Biochemist: How does a nanobody grip a surface that mixes exposed carboxylates, flexible arginines and scattered hydrophobic patches? That is the problem at this site on an Actinomycetes acylphosphatase.

The target sequence is: MSTQVRALIWVEGTVQGVGYRWWVTQHAERLGLVGHARNLSDGRVEIEAQGGSEAVQELIDMVTERRPRARRPGYTTGFLVEHHPPRPRAAGFHPW

The starting nanobody is: QVQLQESGGGLVQPGGSLRLSCTASESISSFSRMGWYRQISGKERELVARIWTVSGVIDYSDSVKGRFTITRDNTKNTVYLQMNSLKRGDTAVYYCNAGRYRNNRVHEIWGQGTQVTVSS

Predicted complex (target, then binder):
Amino acid sequence: MSTQVRALIWVEGTVQGVGYRWWVTQHAERLGLVGHARNLSDGRVEIEAQGGSEAVQELIDMVTERRPRARRPGYTTGFLVEHHPPRPRAAGFHPW
Amino acid sequence: QVQLQESGGGLVQPGGSLRLSCTASESISSFSRMGWYRQISGKERELVARIWTVSGVIDYSDSVKGRFTITRDNTKNTVYLQMNSLKRGDTAVYYCNAGRYRNNRVHEIWGQGTQVTVSS
């Protein structure tokens, strides 16, 4: 049984209106993570990711990459990550 | 300190093939990603190919898709780039890169680079 961890991630840049939130959701689901990705009124995207430690670390690396050269939508200029205890009733990954 | 050692570069004719190797000083499963970037003279370093450890997702730049293949061998702590149908425009210094998010930081490690020259 892998260690459950939870991260809240806020991403700055050209990340709204470019398909970024849906891209995050797709990869979070592929990684088996629960949480959400939602656009904030200040132009950031908020991401909550809970699951296995390695999977959460991979998602954080994916979504915070400064200069994405792959076909990731958007462009990241800054980010913040907070680590929190897992939520026991979390289910699904929601593109709110 | 984790170190990355590239090998396999050299001079090759257009249409030829090379295989690059990158060996890590620790288990490559500890990185969330490993891959290859290149720097063409006068240009910024650009992604060539990258593999994500947990998801297995592979990214290729459009300029190499269908010609280059990235693979890894966890038992040898090595990532490979098979480069086929090489063009003069593929001439560059090729860099191995590995990365992970850990201890609230993005950690990136770069190799020293290996020259690939495509010339007749």
């Amino acid at each position: 049984m892998s260690t459950q961890v939870r991260a809240l991630i806020w991403v700055e840049g050209t990340v709204q209106g470019v398909g970024y939130r849906w891209w995050v959701t797709q990869h979070a689901e592929r990684l088996g993570l629960v949480g959400h990705a939602r656009n904030l009124s200040d132009g950031r995207v908020e991401i909550e990711a809970q699951g296995g430690s390695e999977a959460v670390q991979e998602l954080i690396d994916m979504v915070t990459e400064r200069r994405p050269r792959a076909r990731r939508p958007g462009y990241t200029t800054g980010f913040l990550v907070e680590h929190h205890p897992p939520r026991p009733r979390a289910a699904g990954f929601h593109p709110w | 300190q984790v170190q990355l050692q590239e090998s396999g570069g050299g001079l090759v004719q257009p249409g030829g093939s090379l295989r690059l190797s990158c060996t890590a000083s620790e288990s490559i499963s500890s990185f969330s990603r490993m891959g290859w970037y290149r720097q063409i003279s006068g240009k910024e370093r650009e992604l060539v190919a990258r593999i994500w450890t947990v998801s297995g997702v592979i990214d290729y730049s459009d300029s190499v898709k269908g010609r280059f293949t990235i693979t890894r061998d966890n038992t040898k702590n090595t990532v490979y780039l098979q480069m086929n149908s090489l063009k003069r425009g593929d001439t560059a210094v090729y860099y191995c890169n590995a990365g992970r998010y850990r201890n609230n930081r993005v950690h990136e490690i770069w190799g020293q680079g290996t020259q690939v020259t495509v010339s007749s």

Structural biologist: It has to compensate each charged group it strips of water. The structures and binding changes here all come from computation, with no measurement to confirm them. Numbering is sequential along each chain, not by an antibody scheme.

Biochemist: Is the binder's S55T mutant stronger or weaker than the starting design?

Structural biologist: Much weaker, by prediction. Ser55 in CDR2 lies against target Arg30 and Leu31 and hydrogen-bonds to target Glu58 through both backbone and side chain. Threonine yields no reliable bound structure, perhaps because its methyl crowds that arrangement.

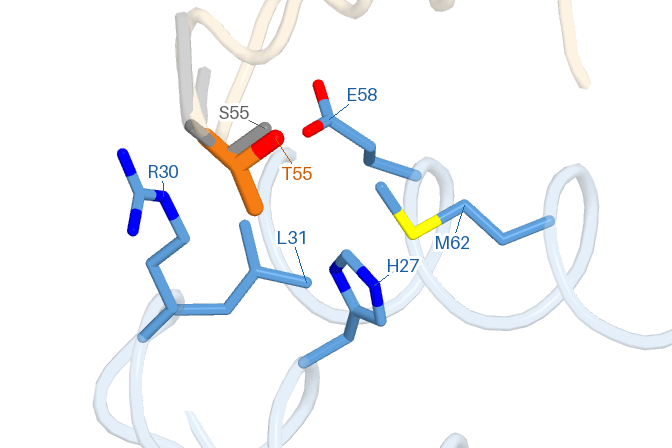
S55T overlaid on the earlier pose near target Arg30, Leu31 and Glu58, with the old side chain gray, the new one orange and target residues blue. The close-ups each come from a single predicted structure, whose polar contacts are dashed; some don't hold up in repeat predictions, and the text doesn't count them.

Biochemist: Does S32L help, hurt or do nothing?

Structural biologist: It is predicted to hurt badly. Ser32 in CDR1 touches target Glu58 and hydrogen-bonds to target Asp61. The mutant has no convincing placement; leucine presumably forces nonpolar bulk between carboxylates.

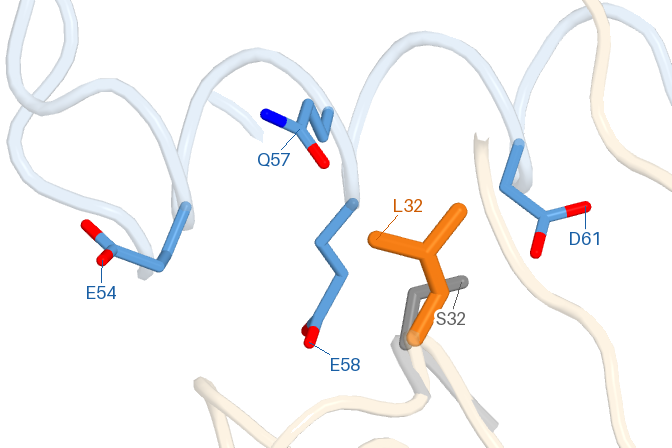
S32L overlaid on the earlier pose near target Glu58 and Asp61.

Biochemist: How does S55G compare with the running best?

Structural biologist: Its predicted affinity falls far short, and its position on the target is uncertain. Glycine removes the hydroxyl that bonds to target Glu58 and loosens the loop. With threonine also disfavored, both size and hydroxyl seem to matter.

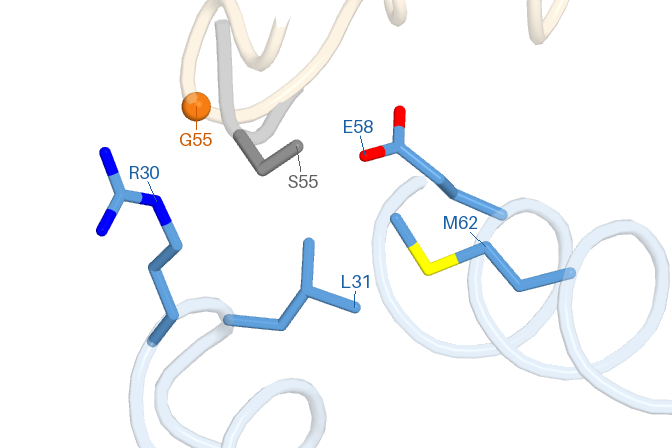
S55G overlaid on the earlier pose near target Arg30, Leu31 and Glu58.

Biochemist: Is R50L a poorer binder?

Structural biologist: Yes, far poorer in the model. Arg50 in CDR2 forms a salt bridge with target Glu65. Leucine offers that carboxylate no partner, and no dependable complex emerges.

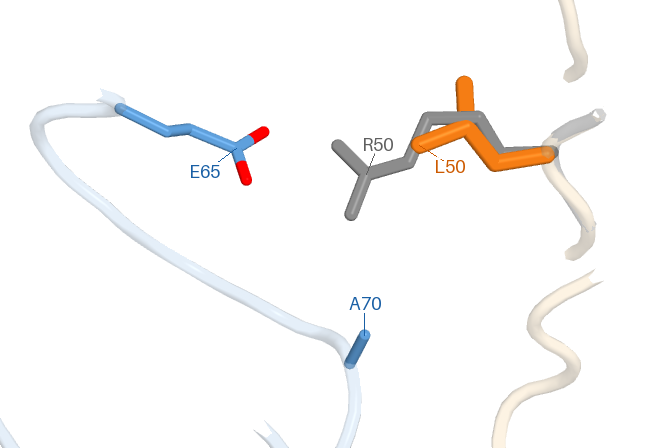
R50L overlaid on the earlier pose near target Glu65 and Ala70.

Biochemist: Would W52D disrupt binding?

Structural biologist: Yes, severely, as computed. Trp52 in CDR2 covers target Glu58, Asp61 and Met62. Aspartate gives no credible docking, probably because it replaces that broad surface with a negative charge beside two others.

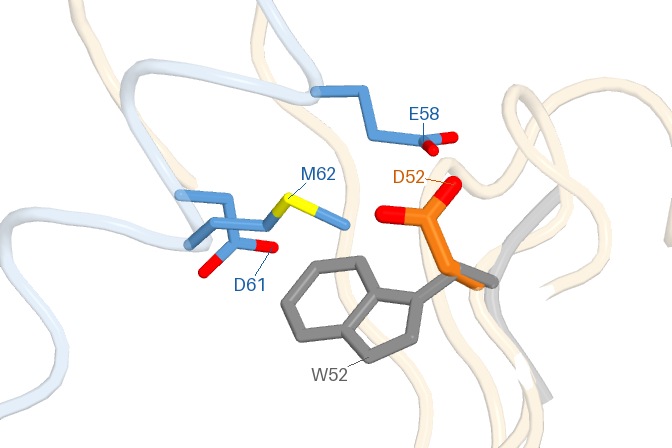
W52D overlaid on the earlier pose near target Glu58, Asp61 and Met62.

Biochemist: Is R50Q stronger or weaker?

Structural biologist: Neither; it is predicted about on par, so we keep arginine. Gln50 gives up the bridge to target Glu65 and only grazes target Arg69. Binder Arg33 also loses its packing on target Asp61, and binder Arg45 its backbone bond to target Arg69. The bridge therefore looks dispensable if the replacement is polar.

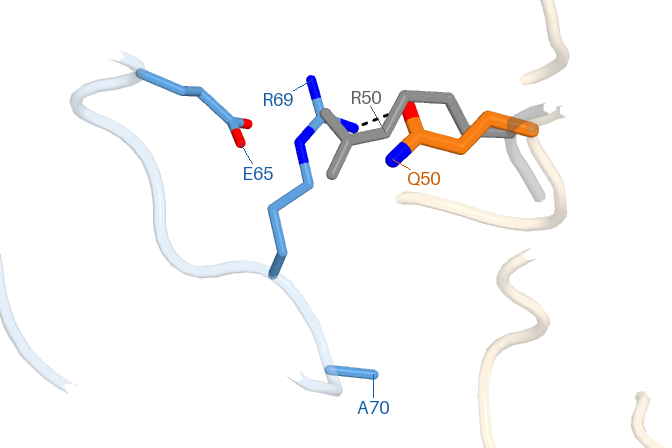
R50Q near target Glu65, Arg69 and Ala70.

Biochemist: How do you rate R50I?

Structural biologist: Very harmful, by prediction, with no settled binding mode. Since glutamine also lacks the bridge to target Glu65, the likelier trouble with isoleucine and leucine is a branched hydrocarbon in polar surroundings.

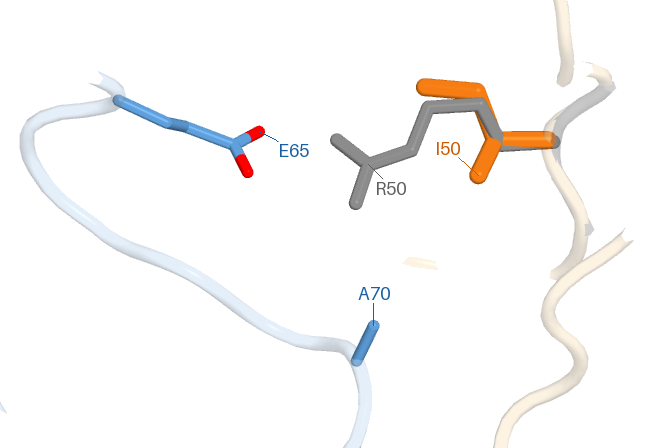
R50I overlaid on the earlier pose near target Glu65 and Ala70.

Biochemist: Where does W52Y stand against the running best?

Structural biologist: It outperforms it in predicted affinity and becomes the running best. Tyr52 still rests on target Glu58 and Met62 but leaves target Asp61, and binder Ser32 loses its hydrogen bond to that aspartate. Those losses don't explain a gain; perhaps the smaller, hydroxyl-bearing ring suits the acidic neighborhood.

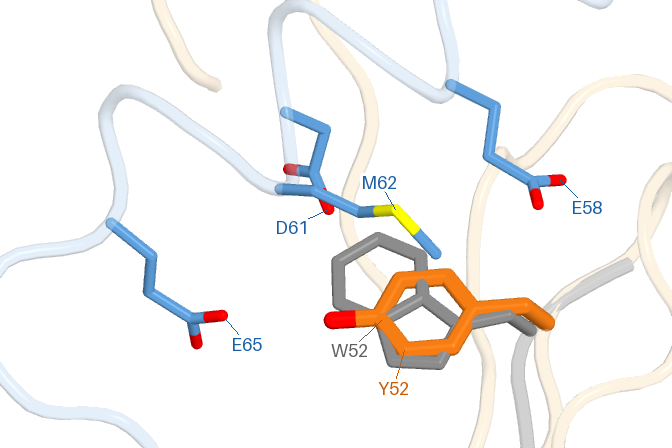
W52Y near target Glu58, Asp61 and Met62.

Biochemist: With Tyr52 in place, is V54F a poorer binder?

Structural biologist: Yes, much poorer, as modelled. Val54 in CDR2 nestles against target Leu31, Glu54, Ala55 and Glu58. Phenylalanine keeps the backbone bond to Glu58 but stops packing there. Binder Ser32 regains its bond to target Asp61, while Ser55 leaves target Leu31 and Asn104 releases target His83. The ring may be too large to seat without shifting the binder.

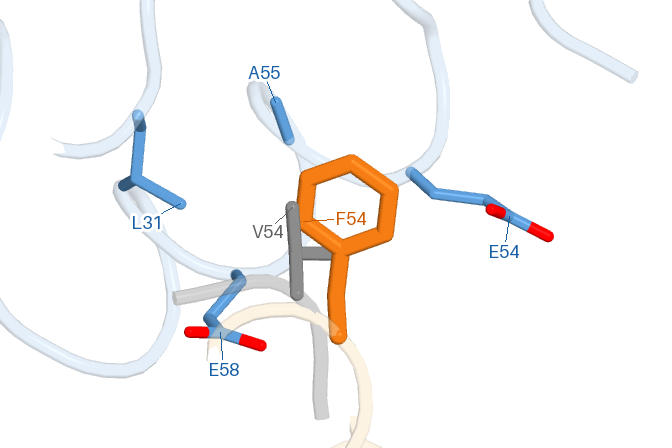
V54F near target Leu31, Glu54, Ala55 and Glu58.

Biochemist: Would V57P disrupt binding?

Structural biologist: Yes, it is expected to weaken it. Val57 in CDR2 leans on target Arg30, whereas proline makes no lasting contact. Binder Ser32, Val54 and Ser55 lose contact with target Glu58, Ala55 and Leu31 respectively, suggesting that proline distorts the loop.

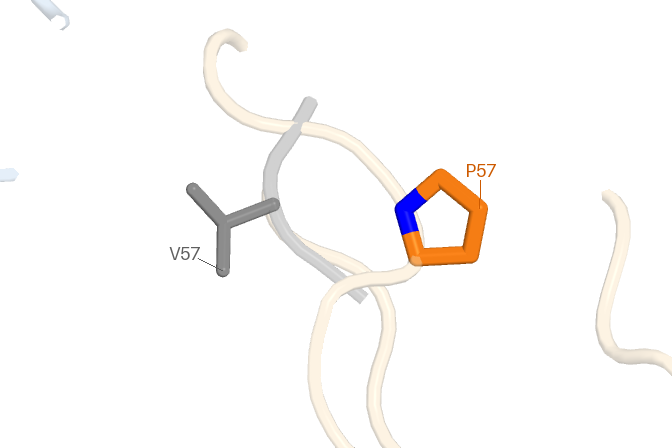
V57P with the old binder overlaid on the new pose, and no target residue near enough to draw.

Biochemist: Is V54A stronger or weaker?

Structural biologist: Far weaker, in the prediction. Alanine retains the contacts with target Glu58 but no longer reaches Leu31, Glu54 or Ala55, and binder Ser32's restored bond to target Asp61 doesn't compensate. Valine appears to fill a space that alanine underfills and phenylalanine overfills.

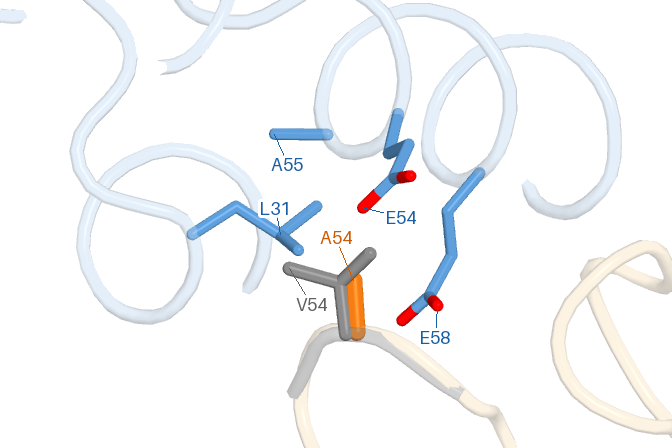
V54A near target Leu31, Glu54, Ala55 and Glu58.

Biochemist: Is Y52M helpful, harmful or neutral?

Structural biologist: Harmful, as computed. Methionine touches the same target Glu58 and Met62, and binder Tyr101 even adds contact with target Phe79. The contacts don't account for the loss, though a flexible chain may cost more to order than a ring.

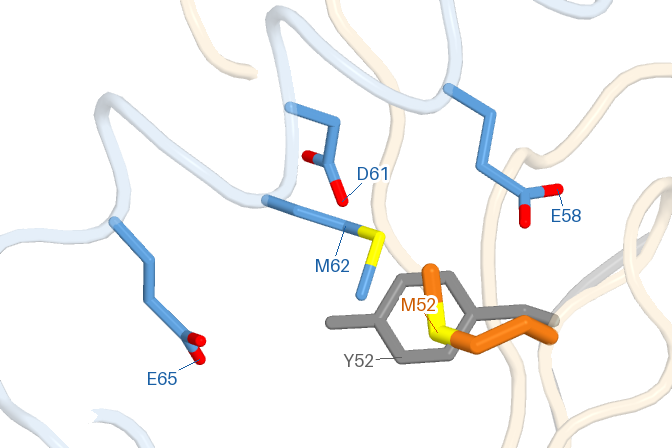
Y52M near target Glu58 and Met62.

Biochemist: How does R33M compare?

Structural biologist: It falls far below the running best in predicted affinity. Arg33 in CDR1 lies against target Asp61 and forms a salt bridge with it. Methionine is long but uncharged and gives no trustworthy complex, so this charge pair probably matters.

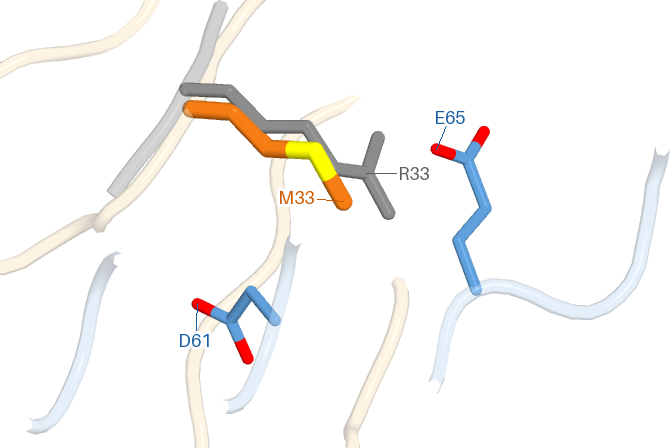
R33M near target Asp61 and Glu65.

Biochemist: Is N104G a poorer binder?

Structural biologist: No, it is modelled as equivalent, and asparagine stays. Asn104 in CDR3 hydrogen-bonds to target His83, while glycine just brushes target Phe79. That bond seems to add little, perhaps because water can replace it.

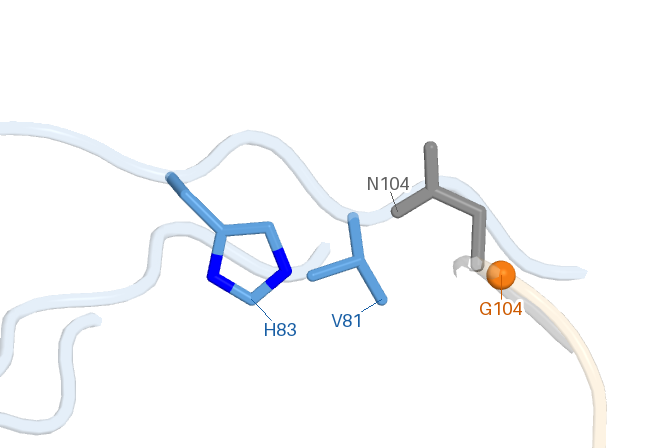
N104G near target Val81 and His83.

Biochemist: Would D59I disrupt binding?

Structural biologist: No, it enhances predicted binding and joins Tyr52 in the running best. Asp59 in CDR2 has no persistent target contact at this stage, whereas isoleucine settles against target Arg69 and Ala70. It probably buries alanine's methyl and the hydrocarbon stretch of arginine.

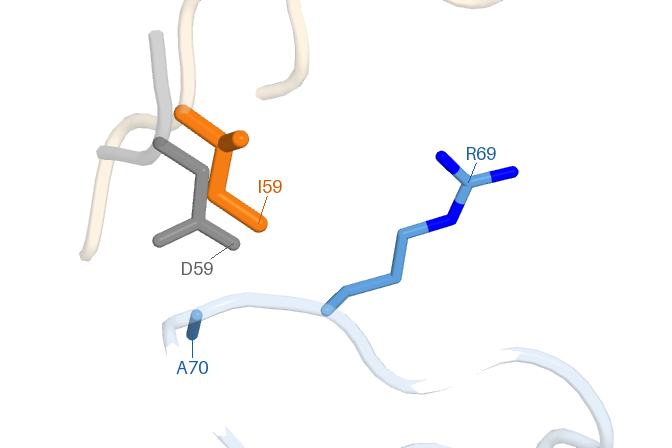
D59I near target Arg69 and Ala70.

Biochemist: Alongside Ile59, is N104G stronger or weaker?

Structural biologist: Again about level by prediction, and not adopted. Asn104 now only skims target Phe79 and Val81, and glycine skims Phe79, so little is at stake. A salt bridge between binder Glu44 and target Arg67 appears without evident benefit.

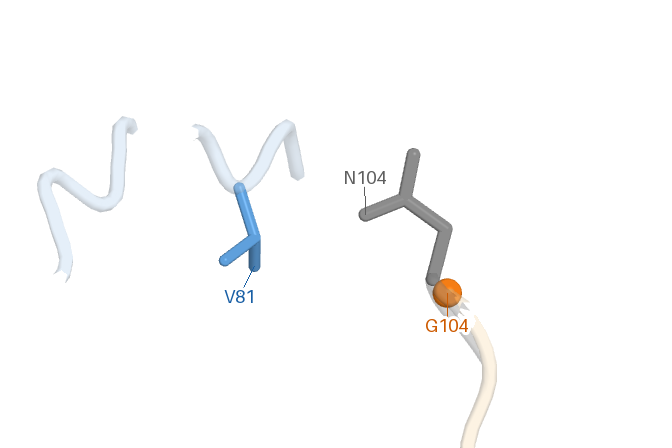
N104G near target Val81.

Biochemist: How do you rate Y52R?

Structural biologist: It hurts greatly in the model, leaving no well-defined complex. Positive charge might seem suited to target Glu58, but tyrosine also covers target Met62. With aspartate disfavored too, this spot apparently prefers a neutral side chain.

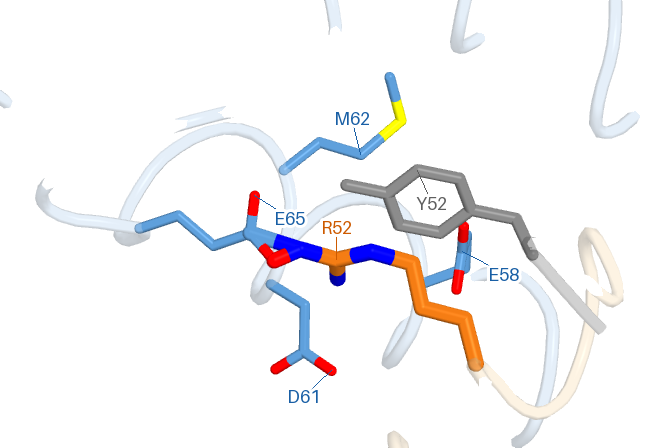
Y52R overlaid on the earlier pose near target Glu58, Asp61 and Met62.

Biochemist: How does the reversion Y52W compare?

Structural biologist: It falls short in predicted affinity. Tryptophan keeps target Glu58 and Met62 and recovers Asp61, while binder Tyr37 gains packing and a hydrogen bond with target Arg69. The extra contacts leave the result unexplained, but tyrosine is preferred in both backgrounds.

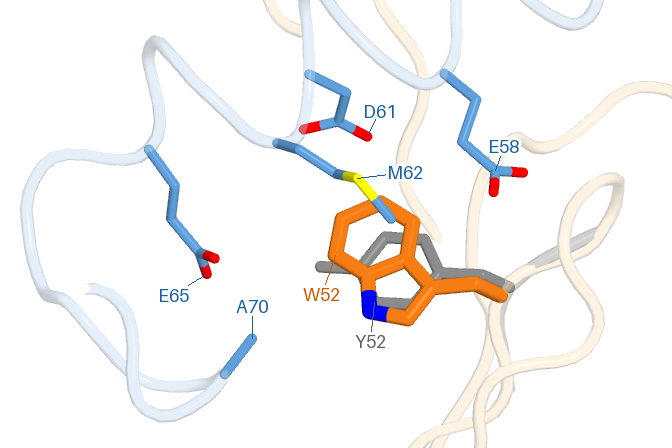
Y52W near target Glu58, Asp61 and Met62.

Biochemist: Is S32T a poorer binder?

Structural biologist: No, it is predicted to be better, and we keep it. Ser32 here touches only target Glu58; threonine adds Gln57 and Asp61 and hydrogen-bonds to the latter. Binder Tyr101 trades target Val81 for Gln57 and a hydrogen bond to His83, and binder Asn104 bonds to the target's Val81 backbone. Unlike leucine, threonine adds modest bulk and keeps a hydroxyl, which plausibly suits these carboxylates.

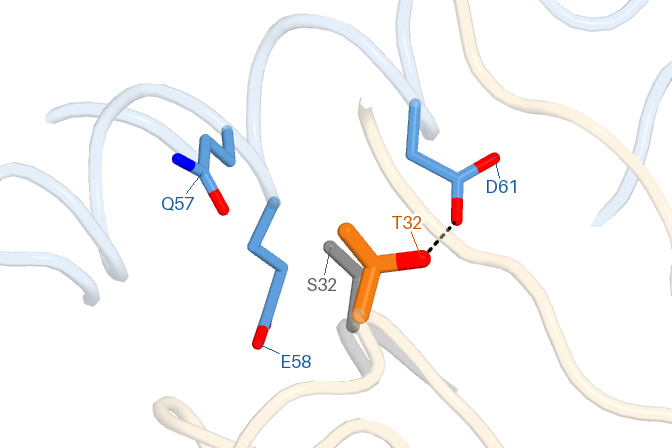
S32T near target Gln57, Glu58 and Asp61.

Biochemist: Which design is best overall?

Structural biologist: S32T+W52Y+D59I, predicted to bind far better than the start, with a confidently modelled interface.

Its sequence is: QVQLQESGGGLVQPGGSLRLSCTASESISSFTRMGWYRQISGKERELVARIYTVSGVIIYSDSVKGRFTITRDNTKNTVYLQMNSLKRGDTAVYYCNAGRYRNNRVHEIWGQGTQVTVSS

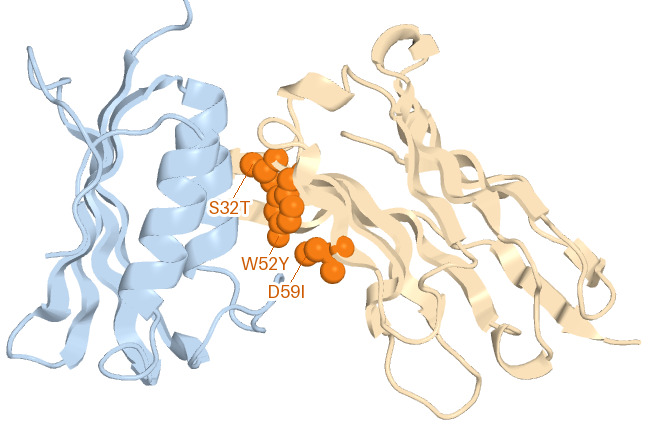
The final complex, with the target pale blue, the binder pale orange and the substituted side chains as orange spheres.

Biochemist: What does this target want from a binder?

Structural biologist: The predictions favor hydrogen bonds around target Glu58, from the backbone of binder residues 53 to 55 and from Ser55's hydroxyl, with Thr32 and Arg33 holding target Asp61. They favor measured packing: binder Tyr52 over target Met62, Val54 against Leu31 and Ala55, Val57 beside Arg30 and Ile59 on Ala70. Binder position 50 appears to need polarity, while 104 tolerates glycine. They disfavor charge at 52, nonpolar substitutions at 32, 33 and 50, proline at 57, and larger or smaller side chains at 54 and 55.